Target, a DUF2835 domain-containing protein from Halomonas: MPSIDVILHLSPDECLAHYEGRVANVRTRSVDGRWVVFPSDAIRRVVGKNGVHGVFRLEFSAQGRFTSIHPLSYR

Starting antibody Fv: VH: QVQLVQSGAEVKKPGASVKVSCKASGYTFTYYWIGWFRQAPGQGLEWIGDILPFLGRTNYNEIFKGKATMTADTSTNTAYMELSSLRSEDTAVYYCSRLPDPDGEEYWGQGTLVTVSS VL: DIQMTQRPDSLSASVGDRVTMSCKSSQSLSSSGYLGNQLTWYQQKPGQPPKLLIYWISKRASGVPDRFSGSGSGTDFTFTISSLQPEDIATYYCQNSYDSVMTFGQGTKVEIK

In silico complex, binder last:
């Protein structure tokens, strides 16, 4: 299963744009420097009261469809 | 407010090295990619490479591998780009930039002129 | 790597004119699953760093006037100034980011007649 790590730093207002369906995809540069596109729905799965902040692992099917996102702890 | 302030202009002889600094403020330095670019007089923009201070990740344009070295110091929020074995064709304005975030925000340093005189 | 070719190299237009320029990639920039290209347009005035105007093909950066727009797909991309203003005299660059590589077009210089 392909996975890519990204850093996200989104305010609550920026996350709200994704909740309202105004932005269909998030495009960002991964920790390894590749440009990554994933559905805005992923933000809902990791948003907290102060928005989204931290390093996250995105997972995709063998066909390249987004399947999951979860936070990582870095030391 | 986000700001990138670069070191001052440099004049170097062929064969020397130069190290350009890019001091960042107004944001969390460790989590954003910093790109390095140059522009020779009267010419277009050329990407040298970029660095993510988080874990020191780097990507280099193939033509600059072995010639450019990028580093970042998270204690001083400063990125560096060193260019070795300077030649006259390395005369250019060198820029650092905080690369676009997901909201399309991007910031550039003021540029550093490096002149290599033979 | 993907090469970006801009046309024309330069153009002259009058204030108020619609100005259009193109950027062509050597390979299609269509997304393939989760990896995507970021096609970007910059404005650069003499003695200044580049300024981001358009990212992700067609999204205007914050504070960019709506007379600036971008469009395109595949290998063919267009940047348009709907009503040229005197302050728009500059060189415009397209730039693509794919994987870890960034590539600039050679630029289109815009002048006022």
């Amino acid at each position: 299963m392909p996975s890519i790590d990204v850093i996200l730093h989104l305010s609550p207002d920026e996350c709200l744009a994704h909740y309202e369906g105004r932005v269909a995809n998030v495009r960002t540069r991964s920790v390894d420097g590749r440009w990554v596109v994933f559905p805005s729905d992923a933000i809902r799965r990791v948003v907290g009261k102060n928005g989204v902040h931290g390093v996250f692992r995105l997972e995709f099917s063998a066909q390249g469809r987004f399947t999951s996102i979860h936070p990582l702890s870095y030391r | 407010q986000v700001q990138l302030v670069q070191s001052g202009a440099e004049v170097k002889k062929p064969g020397a090295s130069v190290k350009v600094s890019c001091k960042a403020s107004g944001y969390t330095f460790t989590y954003y990619w910093i790109g390095w670019f140059r522009q020779a007089p009267g010419q277009g923009l050329e990407w040298i490479g970029d660095i993510l201070p988080f874990l020191g990740r780097t990507n280099y344009n193939e033509i600059f591998k072995g010639k450019a070295t990028m580093t970042a110091d998270t204690s001083t929020n400063t990125a560096y780009m060193e260019l070795s074995s300077l030649r006259s064709e390395d005369t250019a304005v060198y820029y650092c930039s905080r690369l676009p975030d997901p909201d399309g925000e991007e910031y550039w340093g003021q540029g550093t002129l490096v002149t290599v005189s033979s | 790597d993907i090469q970006m070719t801009q046309r024309p190299d330069s153009l002259s237009a009058s204030v108020g004119d619609r100005v259009t320029m193109s950027c062509k990639s050597s390979q299609s920039l269509s997304s393939s699953g989760y990896l995507g290209n970021q096609l970007t347009w910059y404005q650069q005035k003499p003695g200044q760093p580049p300024k981001l105007l358009i990212y992700w093909i067609s999204k205007r950066a914050s504070g960019v006037p709506d007379r600036f727009s971008g469009s395109g797909s595949g290998t063919d991309f267009t940047f348009t100034i709907s009503s040229l203003q005197p302050e728009d005299i500059a060189t415009y660059y397209c730039q693509n980011s794919y994987d870890s590589v960034m590539t600039f077009g050679q630029g289109t210089k815009v002048e006022i007649k």

The site centered on target strands spanning R27 to V37 and the turn between them. Heavy-chain CDR-H1 and CDR-H2 covered that turn and nearby I7, V55 and Y74, while light-chain CDR-L1 paired with the backbone of target W35 and V37. Residues are numbered sequentially along each chain. All complexes were modeled, and the binding outcomes drawn from them are predictions rather than measurements.

## Variant 1

Light-chain Y34K with L35V was expected to be a much weaker binder than the parent sequence. Y34 had rested against target P2, I4, F60 and G64, and L35 against I4 and R34. No reliable pose emerged, plausibly because a charge and a shorter branch suited this largely nonpolar patch poorly.

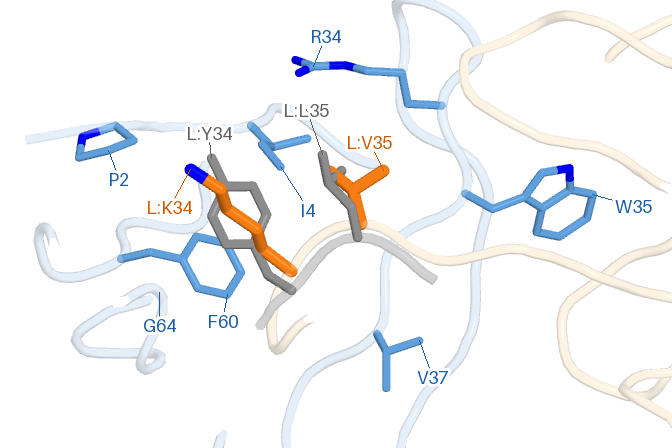
Light-chain Y34K and L35V near target I4, R34 and F60, with old side chains gray, new ones orange and target residues blue. These views use one predicted model apiece and draw its polar contacts as dashes; the text counts only contacts that most of the models share.

## Variant 2

Heavy-chain Y31K and L99F together were expected to hurt greatly. Y31 had packed against target I7, whereas L99 had only grazed R29. The variant could not be placed with confidence, so the lost ring and the added bulk both remained possible causes.

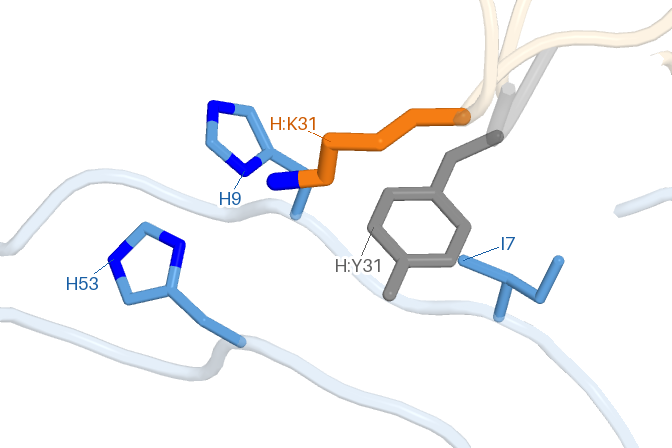
Heavy-chain Y31K, laid onto the parent pose, near target I7, H9 and H53.

## Variant 3

Combining heavy-chain R57K with light-chain Y34L gave a binder expected to be weaker. K57 packed against target D32, which arginine had only brushed. L34 retained target I4 and F60 but lost P2, G64 and the backbone hydrogen bond to V37. New heavy-chain contacts with target V31 and W35 apparently did not compensate.

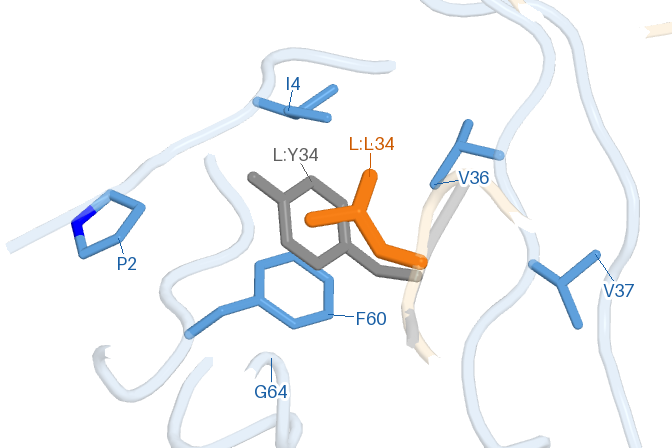
Light-chain Y34L beside target P2, I4, V37, F60 and G64.

## Variant 4

Heavy-chain L52G with P100N was expected to leave binding about the same. Glycine gave up the packing against target I7 and V31, while N100 contacted T28 and R29 and formed a backbone hydrogen bond to T28. Gains and losses, including others nearby, may have canceled. The parent sequence was retained.

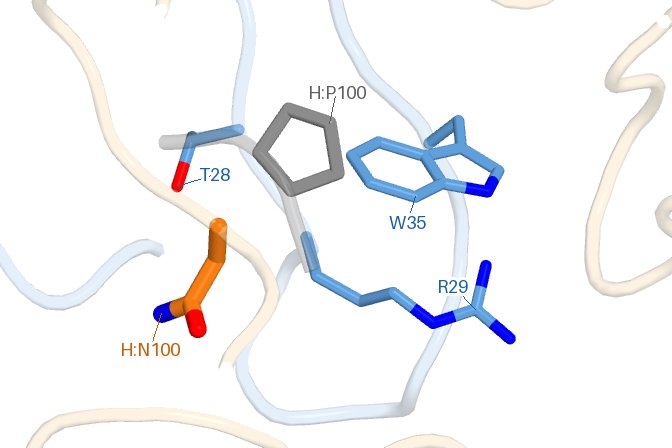
Heavy-chain P100N near target T28, R29 and W35, with the parent laid onto the new pose.

## Variant 5

Pairing heavy-chain W33Q with light-chain N37Q was expected to hurt severely. W33 had lain against target R29 and G33 and hydrogen-bonded to the S30 backbone, while N37 had no stable contact. Loss of the ring was the likelier cause, although no dependable complex was obtained to show it.

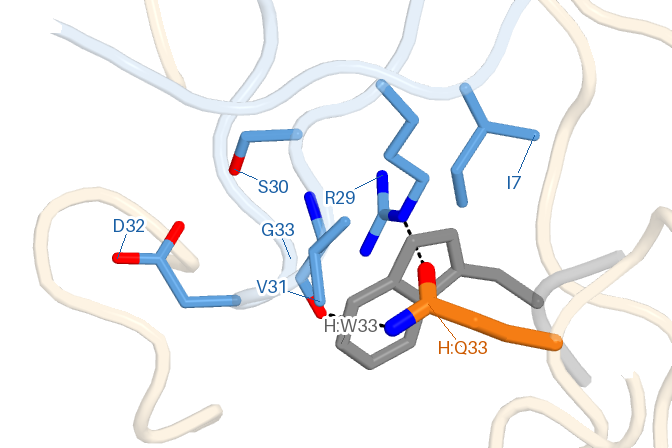
Heavy-chain W33Q beside target R29, S30 and G33.

## Variant 6

With heavy-chain Y31I and light-chain Y34F, the Fv was expected to be a far weaker binder. These substitutions removed the ring beside target I7 and the hydroxyl of the tyrosine beside I4 and F60. Both new residues were hydrophobic, yet the pose became uncertain, suggesting that hydrophobicity alone was insufficient at one or both positions.

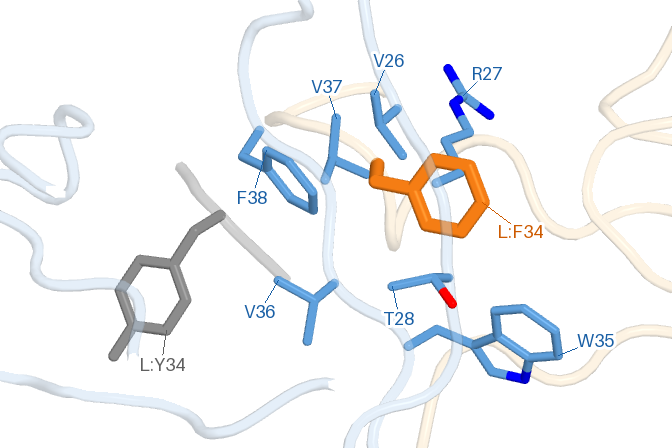
Light-chain Y34F, laid onto the parent pose, with target W35, V36, V37 and F38.

## Variant 7

Heavy-chain W33E plus light-chain S100Q was expected to hurt substantially. Both original residues had contacted target R29, W33 by packing and S100 through a backbone hydrogen bond. Glutamate could in principle pair with that arginine, but no credible pose resulted. As in variant 5, a polar side chain seemed a poor replacement for the ring.

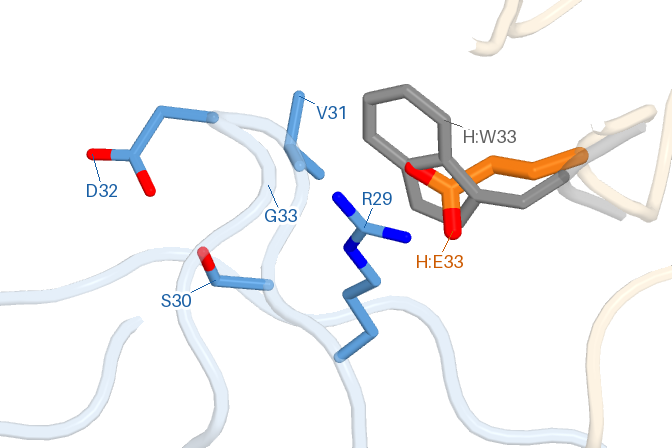
Heavy-chain W33E, laid onto the parent pose, near target R29, S30 and G33.

## Variant 8

The variant carrying heavy-chain R57T and light-chain S97D was expected to be a weaker binder. R57 had lightly touched target V31 and D32, and S97 had packed against W35, but neither replacement held a contact. The pose shifted, and heavy-chain F54 left target Y74. A carboxylate may have been poorly tolerated beside the target tryptophan.

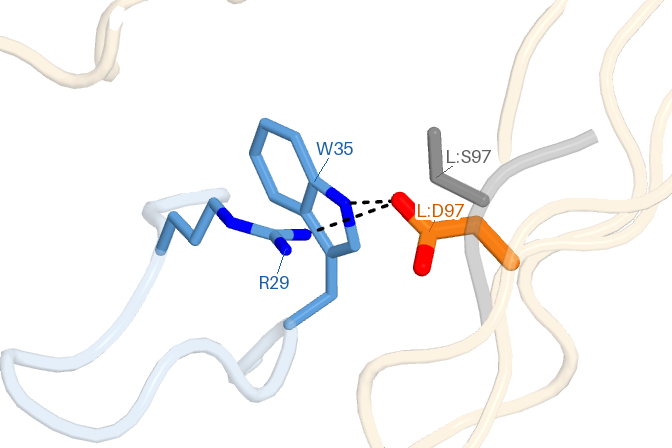
Light-chain S97D near target R29 and W35.

## Variant 9

Heavy-chain N59R and light-chain G36H were expected to help. Where asparagine had been marginal, R59 packed against target G33 and hydrogen-bonded to its backbone, despite the nearby positive charge of R29. H36 kept the backbone bond to target W35 and added packing against V37, which glycine had not offered.

Heavy-chain Y32, L55 and L99 also gained contacts. Together these apparently outweighed the losses, which included the salt bridge from heavy-chain D50 to target R29 and the bond from heavy-chain W33 to S30. This variant became the parent sequence.

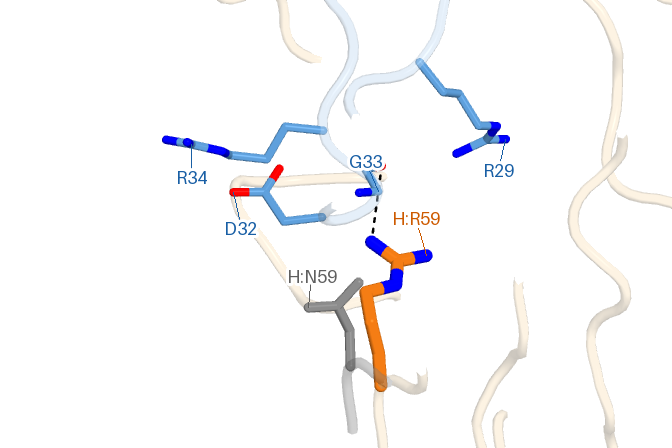
Heavy-chain N59R beside target R29, D32, G33 and R34.

## Variant 10

Introducing heavy-chain F54V and light-chain H36V produced a binder expected to be stronger. V36 preserved the backbone bond and packed against target W35 as well as V37, consistent with valine's preference for extended strands. V54 gave up the phenylalanine's contacts with target V55 and Y74, but heavy-chain T28 reached target H9, and Y31 reached H53 and G54. Both substitutions were carried forward, their separate contributions unresolved.

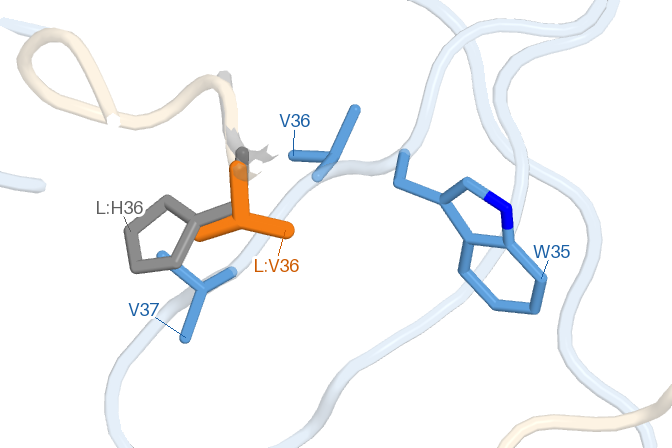
Light-chain H36V alongside target W35, V36 and V37.

## Variant 11

Heavy-chain W33F together with light-chain L35W was expected to help. F33 still covered target R29, V31 and G33, though not D32, indicating that a smaller ring could serve. Light-chain W35 spread across target I4, S30, R34 and V36, where the parent's leucine had met only R34, and probably buried more surface.

Heavy-chain R57 also formed a salt bridge with target D32, and Y31 a hydrogen bond with Y74. The pair entered the parent sequence.

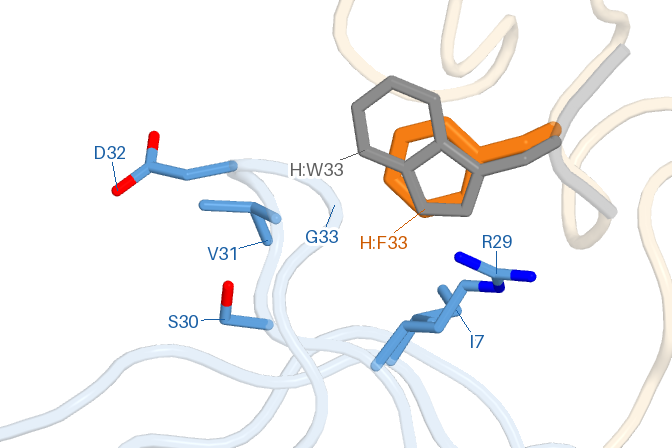
Heavy-chain W33F beside target R29, V31, D32 and G33.

## Variant 12

Heavy-chain R57V with light-chain V36Y was expected to be a much weaker binder. V57 could not form the salt bridge to target D32 and only skimmed V31. Y36 reproduced the valine's contacts with target W35 and V37, making the lost charge pair the more evident explanation.

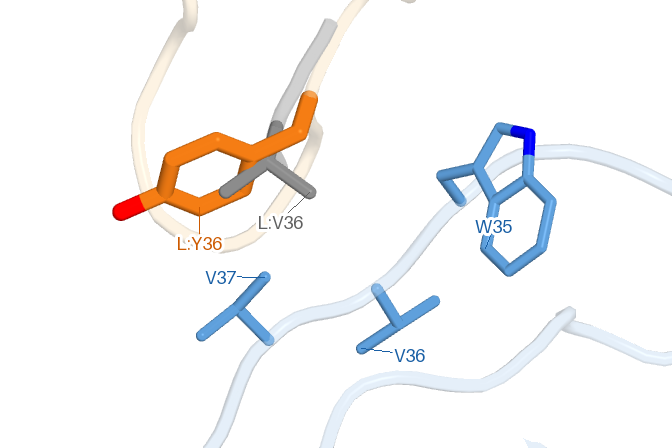
Light-chain V36Y alongside target W35, V36 and V37.

## Variant 13

The combination of heavy-chain F33S and light-chain G33K was expected to hurt markedly. Serine lost the packing against target R29, V31 and G33, and the bridge from heavy-chain R57 to target D32 disappeared too. The lysine made only glancing contact with target V37 and G64. This again suggested that heavy-chain position 33 needed a ring.

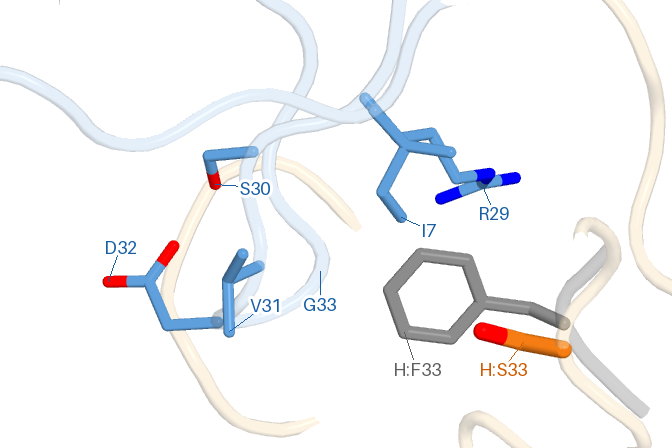
Heavy-chain F33S near target R29, V31 and G33.

## Variant 14

Heavy-chain V54T and P102E yielded a binder expected to be weaker. The polar threonine lost the contact that V54 now made with target Y74, and heavy-chain Y31 lost its hydrogen bond to the same residue. E102 packed against target R27 and W35 as proline had, without gaining a salt bridge. Loosening around target Y74 may have been responsible.

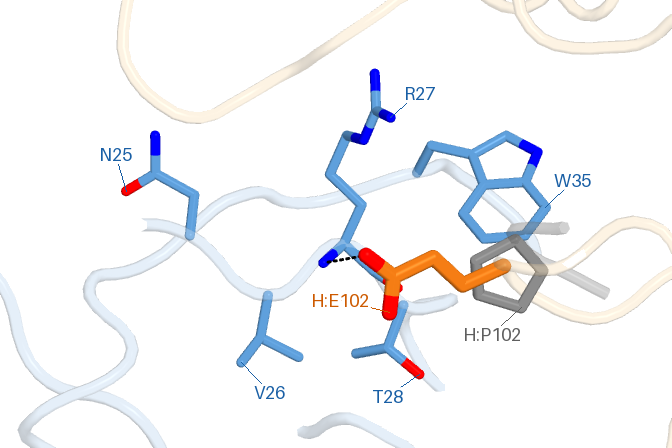
Heavy-chain P102E near target R27 and W35.

## Variant 15

Substituting heavy-chain L55Y and light-chain Y34S was expected to hurt greatly. Y55 kept the leucine's contacts with target V31, V55 and Y74. S34 retained the backbone bond to target V37 and touched F60, but lost I4 and G64. Reduced coverage of this patch, along with loss of the bridge from heavy-chain R57 to target D32, probably contributed.

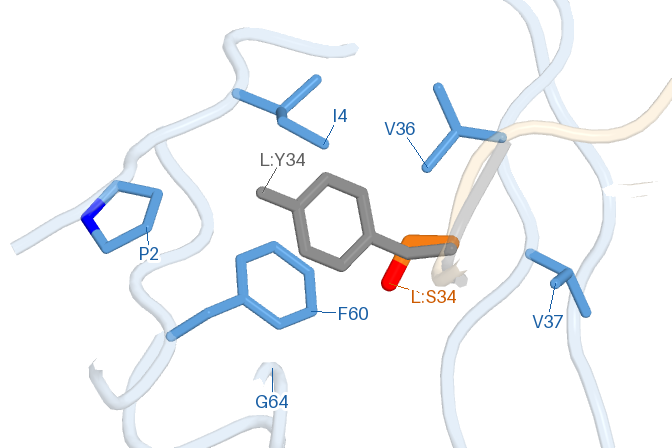
Light-chain Y34S beside target I4, V37, F60 and G64.

## Variant 16

With heavy-chain L55F and light-chain S100D, the Fv was expected to be a weaker binder. F55 met the same target residues as leucine, and D100 packed against target R34, which serine had scarcely reached. Heavy-chain Y31 traded target H53 for other contacts, and R59 lost its packing against D32. These mixed changes did not clearly explain the decline.

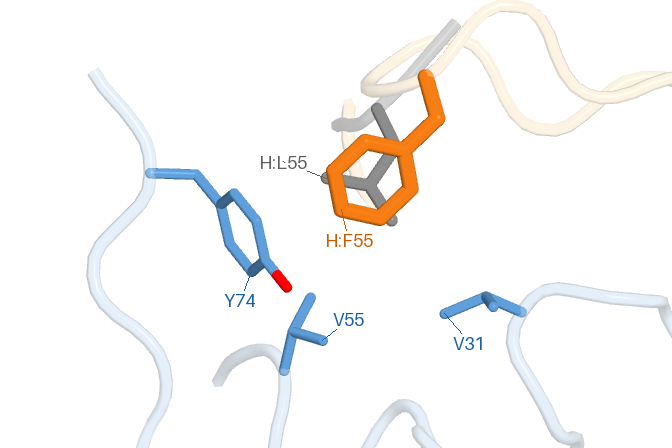
Heavy-chain L55F among target V31, V55 and Y74.

## Variant 17

Heavy-chain Y31R plus light-chain W56K was expected to hurt severely. Y31 had contacted target I7, H9, H53, G54 and Y74, and W56 had lain against R27 and W35. No trustworthy pose remained. Both rings had been exchanged for positive charges, and the lysine may also have been repelled by target R27.

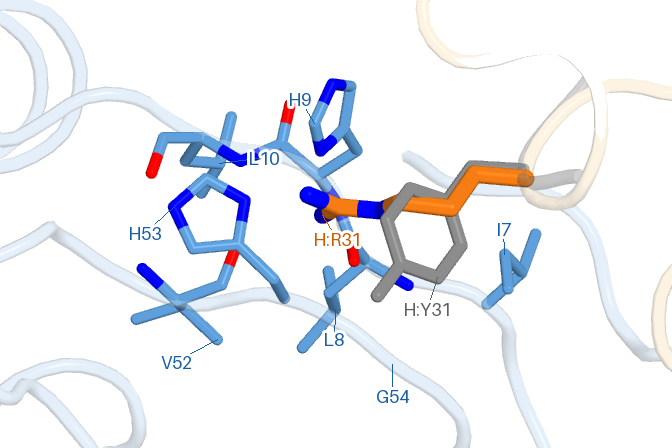
Heavy-chain Y31R, laid onto the parent pose, near target I7, H9, H53 and G54.

## Final design and target preferences

Variant 11 was the best design, with a confidently modeled interface, and was expected to be a much stronger binder than the starting Fv. It carried heavy-chain W33F, F54V and N59R and light-chain L35W and G36V.

Final sequence: VH: QVQLVQSGAEVKKPGASVKVSCKASGYTFTYYFIGWFRQAPGQGLEWIGDILPVLGRTRYNEIFKGKATMTADTSTNTAYMELSSLRSEDTAVYYCSRLPDPDGEEYWGQGTLVTVSS VL: DIQMTQRPDSLSASVGDRVTMSCKSSQSLSSSGYWVNQLTWYQQKPGQPPKLLIYWISKRASGVPDRFSGSGSGTDFTFTISSLQPEDIATYYCQNSYDSVMTFGQGTKVEIK

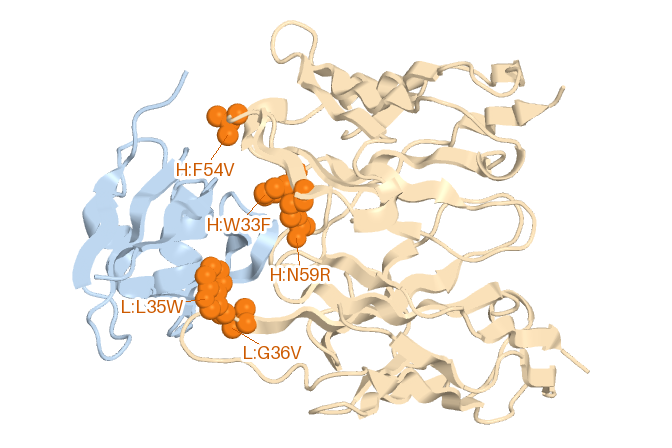
The final complex, with the target pale blue, the binder pale orange and side chains that differ from the start as orange spheres.

Because substitutions were always paired, preferences at single positions remained inferences. In the heavy chain, the predictions favored tyrosine at 31 against target I7, H9, H53 and Y74, and an aromatic ring at 33, with phenylalanine sufficient, over R29, V31 and G33. They also favored valine at 54 and leucine at 55 near target Y74, and arginines at 57 and 59 to engage the D32 side chain and the backbone of the turn.

In the light chain, the predictions favored backbone pairing with target W35 and V37, supported by tyrosine at 34 over I4 and F60, tryptophan at 35 across I4, R34 and V36, and compact valine at 36. Tryptophan at light-chain 56 covered target R27 and W35.

The predictions disfavored replacing either of the tyrosines, putting small, polar or charged residues in place of the interface rings at heavy-chain 33 and light-chain 56, removing heavy-chain R57, or making heavy-chain 55 aromatic. No variant that added an acidic residue was expected to help, despite the arginines on the target surface.